Design review of a nanobody against a FlgD Ig-like domain-containing protein

The target was a FlgD Ig-like domain-containing protein from unclassified Spirochaetota, possibly a single domain of it, with this sequence: MKFRNKIILVLMLTLSQPLYALDMKSIVAYPVPFNPEKTKLIVDNPAASFGAHKVLLSIFDVNGDMVLKKTLSAFPVYWNGRNGGGRLVKPGLYIIKIEIDDDNGDYGKKIIRILVDY

The site combined strands with neighboring loops and presented hydrophobic, polar and charged residues. The binder was a 121-residue nanobody (VHH) that started as: QVQLVESGGGLVQAGGSLRLSCAASGFTLSNAAVRWYRQAPGKEREWVAAIVPIGDSTYYADSVKGRFTISRDNAKNTVYLQMNSLKPEDTAVYYCNVVSALGPEEPLNYWGQGTQVTVSA

Predicted starting complex, target first:
Amino acid sequence: MKFRNKIILVLMLTLSQPLYALDMKSIVAYPVPFNPEKTKLIVDNPAASFGAHKVLLSIFDVNGDMVLKKTLSAFPVYWNGRNGGGRLVKPGLYIIKIEIDDDNGDYGKKIIRILVDY
Amino acid sequence: QVQLVESGGGLVQAGGSLRLSCAASGFTLSNAAVRWYRQAPGKEREWVAAIVPIGDSTYYADSVKGRFTISRDNAKNTVYLQMNSLKPEDTAVYYCNVVSALGPEEPLNYWGQGTQVTVSA
């Protein structure tokens, strides 16, 4: 009886979402197609709390070459369409990887494909 | 000058309905994401709903899904939050937030002043 209560509590703690569980389902990028001559790309996560967490933005071309890597502390995240050297990327498909790591060790990853078209 | 004005809050009995409005001036909402957040006294602000400019896709927090509907009226430059089946736990100040990319160099993130919603038991 008493051991069942311990097991239930431990199971509830292991099955309970941490206080900082991130909703990766609401992460979206827009506008798509992305024209960097007219707008910035916005990568948004409306469900994210205002609390501090680490957001790692990685952008790759279709060959897998790194275009940009940035560490940020909040959403929304903005991209002006330029690589790490400040040069406007060519039109084409790009892969955006969003990684979120909070102080409690919770981790989330989402991959978004976007079209840069100008 | 950019302005966001929320309206439509008030006192309502549990099970009732309200429609919140977020009207913009100084920029066009059709190219912006509009998000609703709420904050109860002594609580952290929490997200409620969003509409994004990609086909006006909509997103909802689990606590309001099926009861709240976000929509956009581009002719009136206004976003609405229809709140049905209201519960006392929906009591909060509701804030409209707009994220807009008006130009490649200037990200925009605007907040309204908020409108009070009070749901009595």
């Amino acid at each position: 009886m008493k051991f069942r209560n311990k097991i239930i509590l431990v199971l509830m703690l292991t099955l309970s979402q941490p206080l900082y569980a991130l909703d990766m389902k609401s992460i979206v990028a827009y506008p798509v197609p992305f024209n960097p001559e007219k707008t910035k790309l916005i990568v948004d996560n409306p469900a994210a709390s205002f609390g501090a967490h680490k957001v790692l933005l990685s952008i790759f071309d279709v060959n897998g070459d790194m275009v940009l890597k940035k560490t940020l502390s909040a959403f929304p995240v903005y991209w002006n369409g330029r690589n790490g050297g400040g040069r406007l990327v060519k039109p084409g498909l790009y892969i955006i990887k969003i990684e979120i790591d909070d102080d409690n060790g919770d981790y989330g990853k989402k991959i978004i494909r976007i079209l840069v078209d100008y | 000058q950019v302005q966001l004005v929320e309206s439509g809050g008030g006192l309502v009995q549990a099970g009732g309905s309200l429609r919140l409005s977020c009207a913009a001036s100084g920029f066009t909402l059709s190219n912006a994401a509009v998000r609703w957040y709420r904050q109860a006294p002594g609580k952290e602000r929490e997200w409620v709903a969003a509409i994004v400019p990609i086909g006006d896709s909509t997103y909802y927090a689990d606590s309001v899904k099926g009861r709240f509907t976000i929509s956009r009226d581009n002719a009136k430059n206004t976003v609405y939050l229809q709140m049905n089946s209201l519960k006392p736990e929906d009591t909060a100040v509701y804030y409209c937030n707009v994220v807009s990319a008006l130009g490649p160099e200037e990200p925009l993130n605007y907040w309204g002043q908020g409108t009070q919603v009070t749901v009595s038991a």

All structures and effects on binding were computed, and none was tested experimentally.

The first design, R35K in CDR1, ranked lower than the starting nanobody. Binder Arg35 formed a salt bridge with target Asp44 and lay against target Pro46, and lysine kept both contacts. They therefore did not explain the loss, although arginine's longer reach and broader charged group may have fitted better.

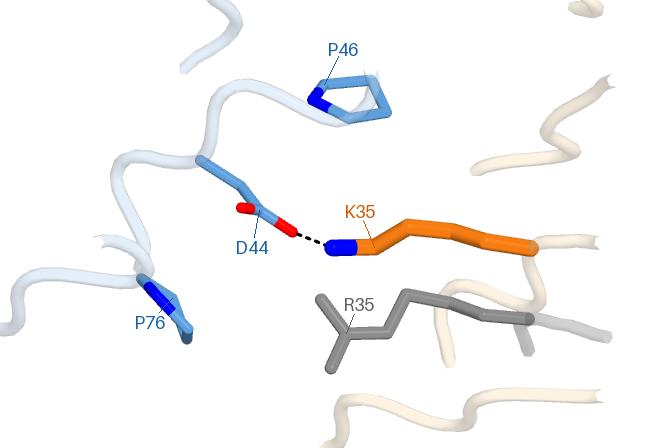
R35K near target Asp44, Pro46 and Pro76, with the old side chain gray, the new one orange and target residues blue. Here and below, any dashes link polar atoms that lie close in one sampled model; the discussion ignores those that don't recur across predictions.

R35I, at the same position, was far inferior by the score. The nanobody could no longer be placed reliably on the target. Isoleucine is short, branched and uncharged, so it could not have replaced the salt bridge to target Asp44.

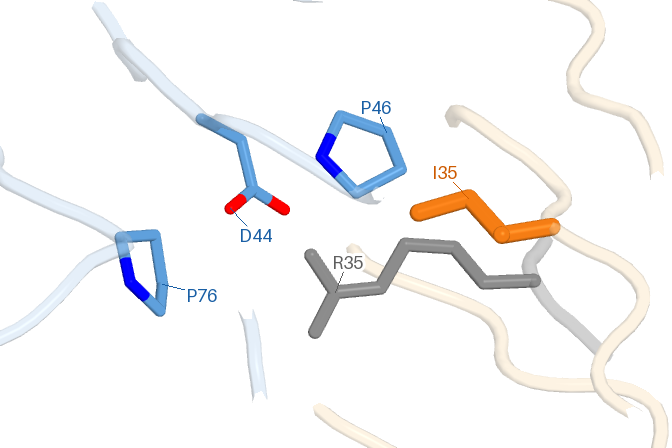
R35I with target Asp44, Pro46 and Pro76.

P53D in CDR2 ranked about level with the parent, the best design so far, and was not kept. The proline had rested on target Tyr30, whereas aspartate found no consistent partner. That ring contact appeared to be dispensable.

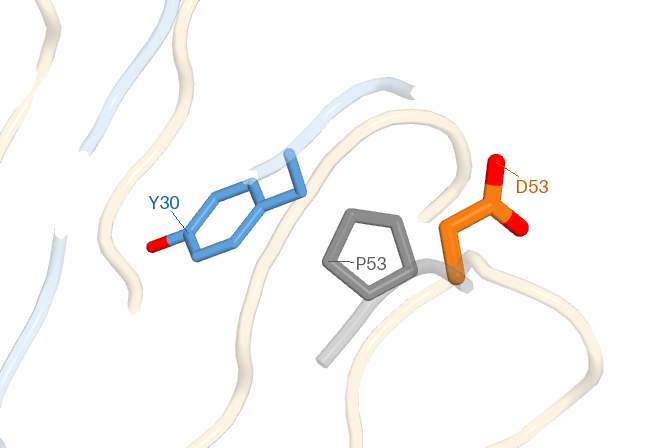
P53D beside target Tyr30.

A33M in CDR1 outperformed the parent in silico and was carried forward. Alanine had reached only target Tyr30, while methionine also met Asp44 and Pro46, plausibly filling the space between them with its long, flexible side chain. The nanobody shifted, bringing its Val52 and Tyr59 onto target Pro46 and away from target Tyr30 and Val28, respectively. Binder Tyr37 lost its hydrogen bond to the Pro46 backbone.

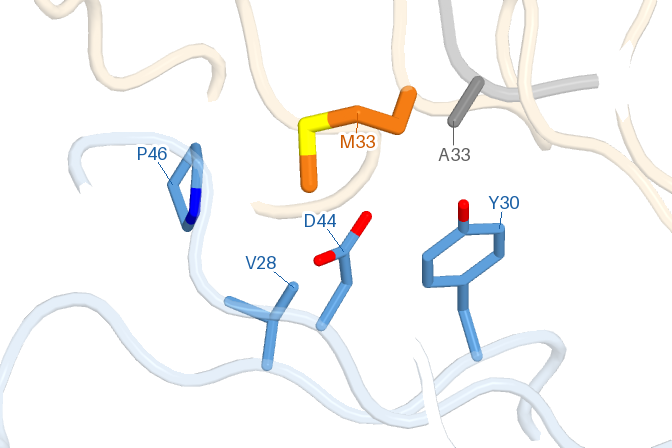
A33M among target Val28, Tyr30, Asp44 and Pro46.

With V52N in CDR2, the design ranked far below this new parent. Valine had touched target Pro46, but asparagine held no lasting contact, suggesting that a polar amide suited this nonpolar patch poorly. The pose also moved, and the changes included separation of binder Tyr59 from target Pro46 and binder Pro104 from target Lys38.

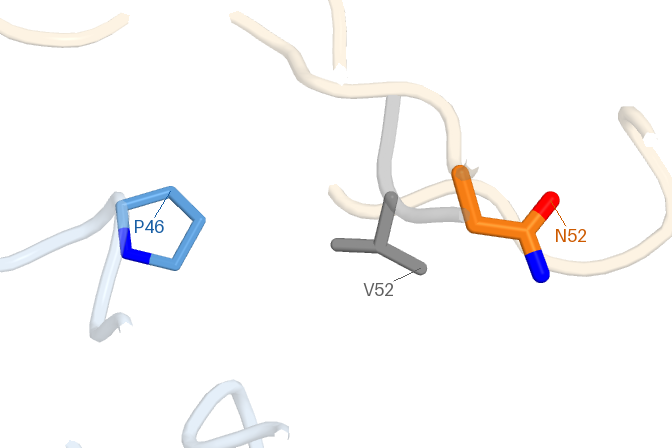
V52N near target Pro46.

L108F in CDR3 left the ranking essentially unchanged, and leucine stayed. It had lain against target Ile42 and Tyr78, neither of which phenylalanine engaged consistently. In the shifted pose, binder Pro107 met Tyr78 instead, which may have offset the loss.

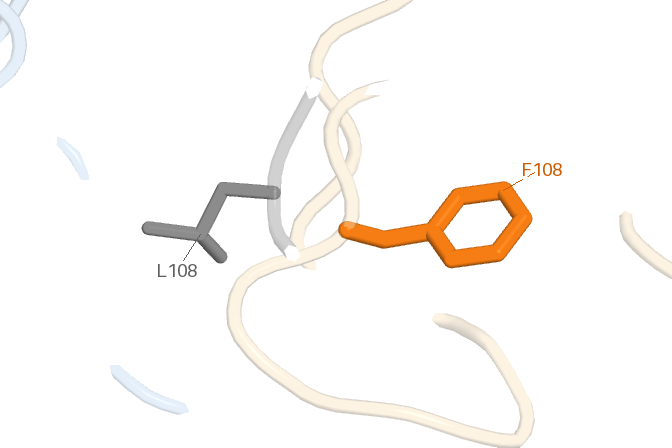
L108F with the old binder laid onto the new pose and no target residue close enough to draw.

The neighboring mutation P107E was superior by the score and joined Met33 in the parent. Proline had lacked a persistent target contact, while glutamate lay against target Lys40 and Tyr78 and formed a salt bridge with the lysine. This charge pairing was the likeliest source of the gain. Elsewhere, binder Ile54 met target Tyr30, and binder Leu108 left Tyr78.

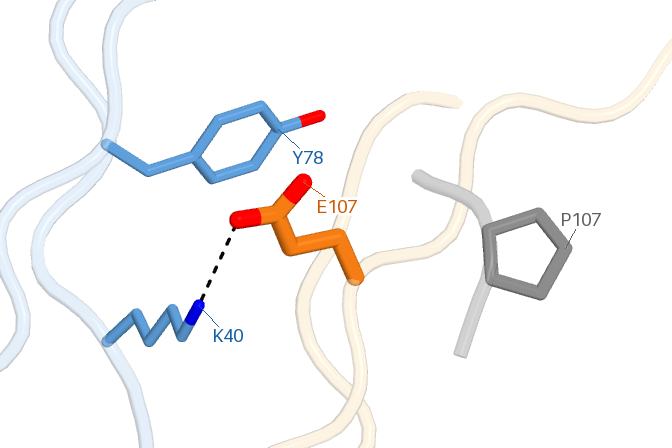
P107E with target Lys40 and Tyr78, the old binder laid onto the new pose.

G103K, also in CDR3, underperformed in silico. Glycine and lysine both only grazed target Lys38, Thr39 and Lys40, and binder Ala101 even gained a backbone hydrogen bond to Thr39. The contacts offered no clear cause. A positive charge near two lysines, or the loss of glycine's flexibility, may have been unfavorable.

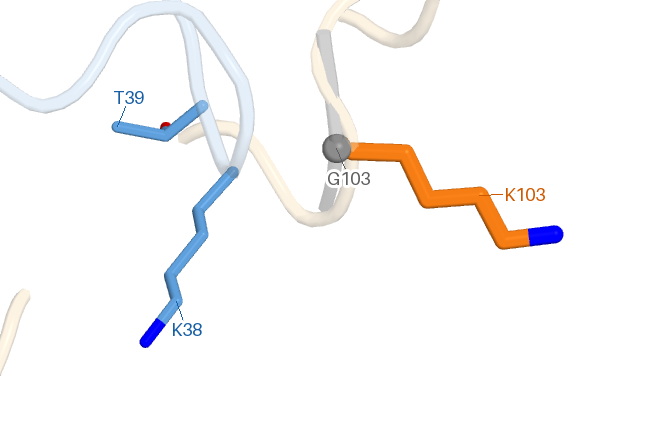
G103K beside target Lys38 and Thr39.

R35S ranked lower than the parent. By then, binder Arg35 supplemented its Asp44 salt bridge and Pro46 packing with hydrogen bonds to the backbone of target Asn45 and Pro46. Serine maintained none of these, presumably because it was too short and carried no charge. Binder Val52 also lost touch with Pro46.

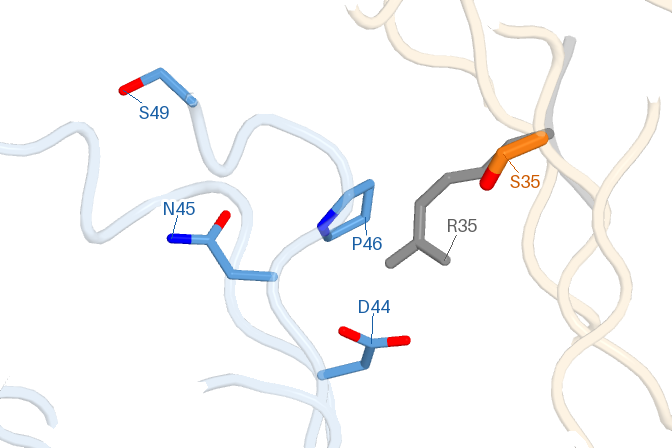
R35S with target Asp44, Asn45, Pro46 and Ser49.

P53V ranked higher and became the parent. Valine gave up the proline's contact with target Tyr30 without establishing another, so any benefit was probably indirect. Binder Asn31 reached target Pro31, binder Tyr37 regained its hydrogen bond to the target Pro46 backbone, and binder Arg35 traded its bonds to the target backbone for one to Ser49. Binder Trp47 lost a hydrogen bond to Pro46. Aspartate had also released Tyr30, in an earlier parent and without benefit, so that release alone did not explain the gain.

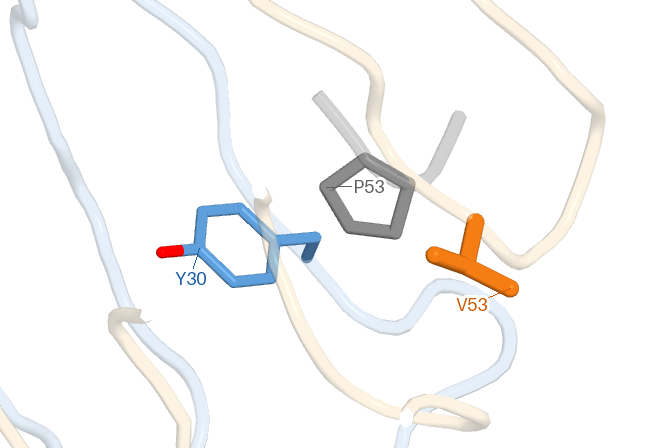
P53V beside target Tyr30.

The CDR3 mutation S100N proved inferior by the score. Serine had brushed target Ile42 and Tyr78, and asparagine brushed only Ile42. Binder Ala101 gained contact with Ile42 but lost its backbone hydrogen bond to target Thr39, and binder Asn31 left target Pro31. The larger side chain may have nudged the loop out of position.

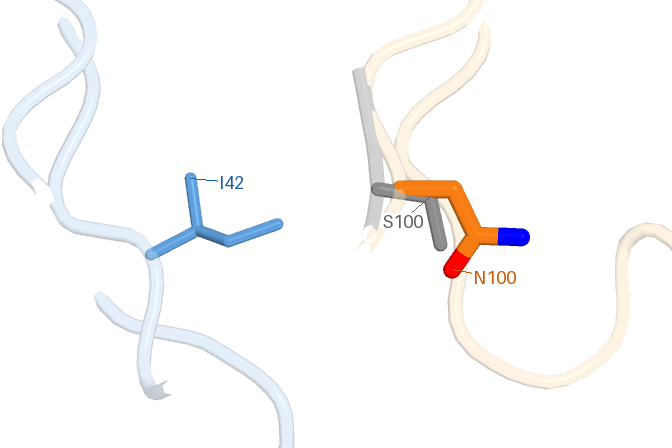
S100N near target Ile42.

R35L underperformed the parent by a wide margin in silico. Where arginine had engaged target Asp44, Pro46 and Ser49, leucine yielded no trustworthy model of the complex. Both hydrophobic replacements had now cost more against their parents than lysine or serine, consistent with a polar site best served by arginine.

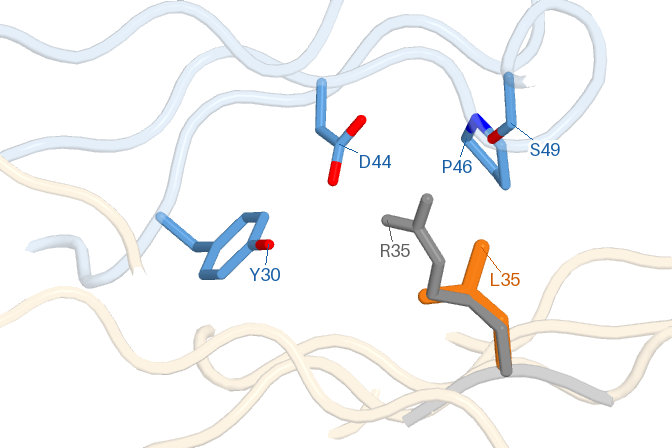
R35L laid onto the earlier design's pose, with target Tyr30, Asp44, Pro46 and Ser49.

M33V ranked far lower. Methionine had spanned target Tyr30 and Pro46, whereas valine, like the original alanine, reached only Tyr30. Binder Arg35 and Tyr37 also lost their hydrogen bonds to target Ser49. The position seemed to need length as well as hydrophobicity.

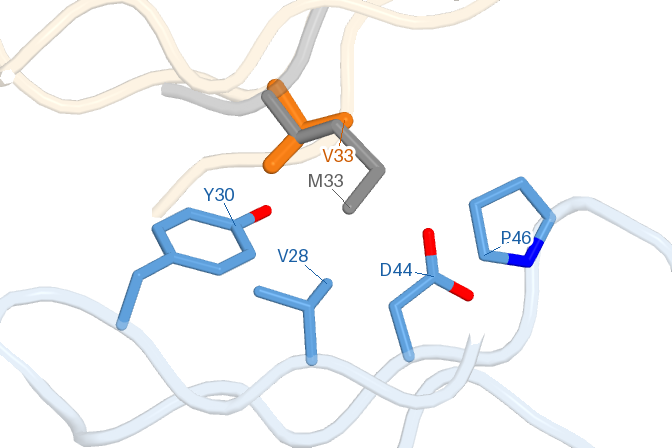
M33V among target Val28, Tyr30, Asp44 and Pro46.

N31M in CDR1 was comparable to the parent by the score and was not adopted. Asparagine and methionine each rested on target Pro31, and the other contacts held. This contact apparently tolerated quite different chemistry.

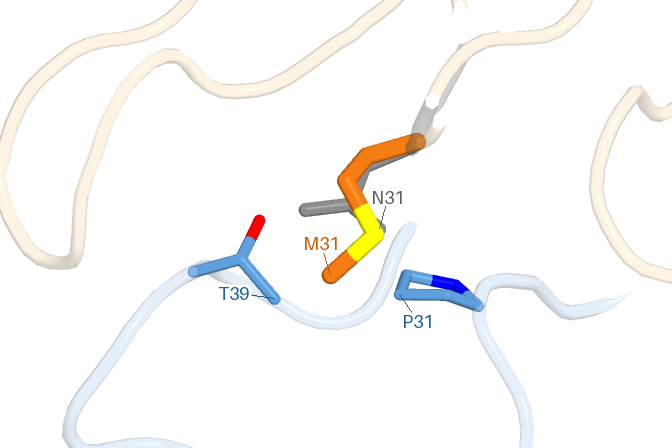
N31M with target Pro31 and Thr39.

A101Y in CDR3 was greatly inferior by the score. Alanine had touched target Lys40 and made a backbone hydrogen bond to Thr39. Tyrosine spread across target Lys40, Ile42 and Tyr78 but lacked that bond. Binder Asn31, Pro104 and Glu107 also lost their packing against target Pro31, Glu37 and Lys40, respectively, suggesting that the bulky ring disrupted more than it added.

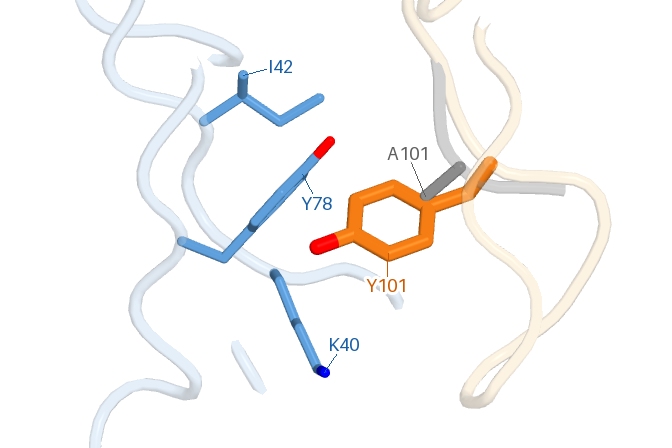
A101Y with target Lys40, Ile42 and Tyr78, the old binder laid onto the new pose.

V52T heavily underperformed in silico. In this parent, valine sat against target Val28 and Tyr30, whereas threonine met Pro46 instead. Binder Val53 picked up Tyr30, but binder Asn31 left target Pro31, and binder Arg35 and Tyr37 each lost an interaction with target Ser49. Because threonine is nearly valine's shape with a hydroxyl replacing a methyl, this result and V52N together pointed to polarity as the problem.

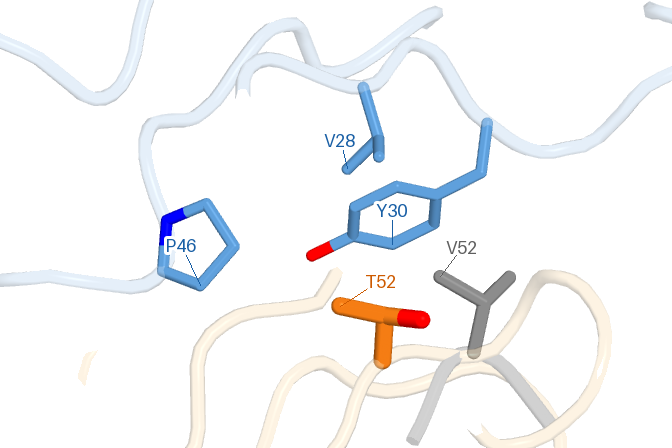
V52T with target Val28, Tyr30 and Pro46.

The best design overall was A33M+P53V+P107E, which ranked far higher than the start and had a confidently predicted interface. Its sequence was: QVQLVESGGGLVQAGGSLRLSCAASGFTLSNAMVRWYRQAPGKEREWVAAIVVIGDSTYYADSVKGRFTISRDNAKNTVYLQMNSLKPEDTAVYYCNVVSALGPEEELNYWGQGTQVTVSA

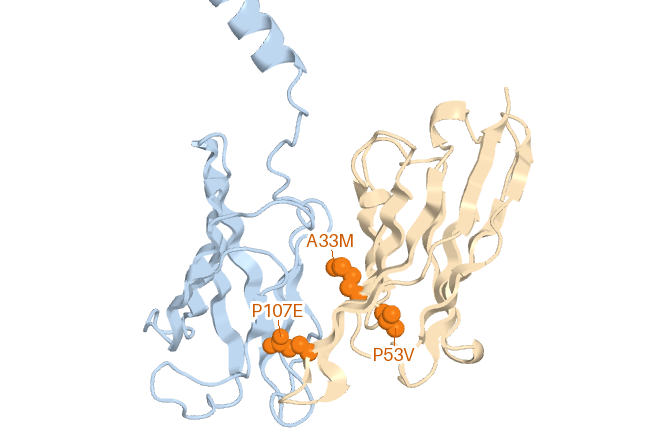
The final complex, with the target pale blue, the binder pale orange and the side chains of A33M+P53V+P107E as orange spheres.

The predictions favored a binder with Arg35 paired to target Asp44, a long hydrophobic Met33 spanning target Tyr30 and Pro46, and a nonpolar Val52 against target Val28 and Tyr30. Valine was preferred at binder position 53, probably for indirect reasons. In CDR3, they favored an acidic Glu107 opposite target Lys40 and a small Ala101 with its backbone bonded to target Thr39. Binder framework residues Tyr37, Arg45, Trp47 and Trp111 covered the target loop from Pro46 to Phe50, and binder Val99 engaged target Tyr30, Ile42 and Pro76, though none of these was varied.

Binder positions 31 and 108 each tolerated the one replacement tried, without gain. The changes to avoid, for predicted binding, were replacing Arg35, especially with a hydrophobic residue, shortening Met33, making position 52 polar, enlarging Ser100 or Ala101, and placing lysine at position 103 beside the target's own lysines.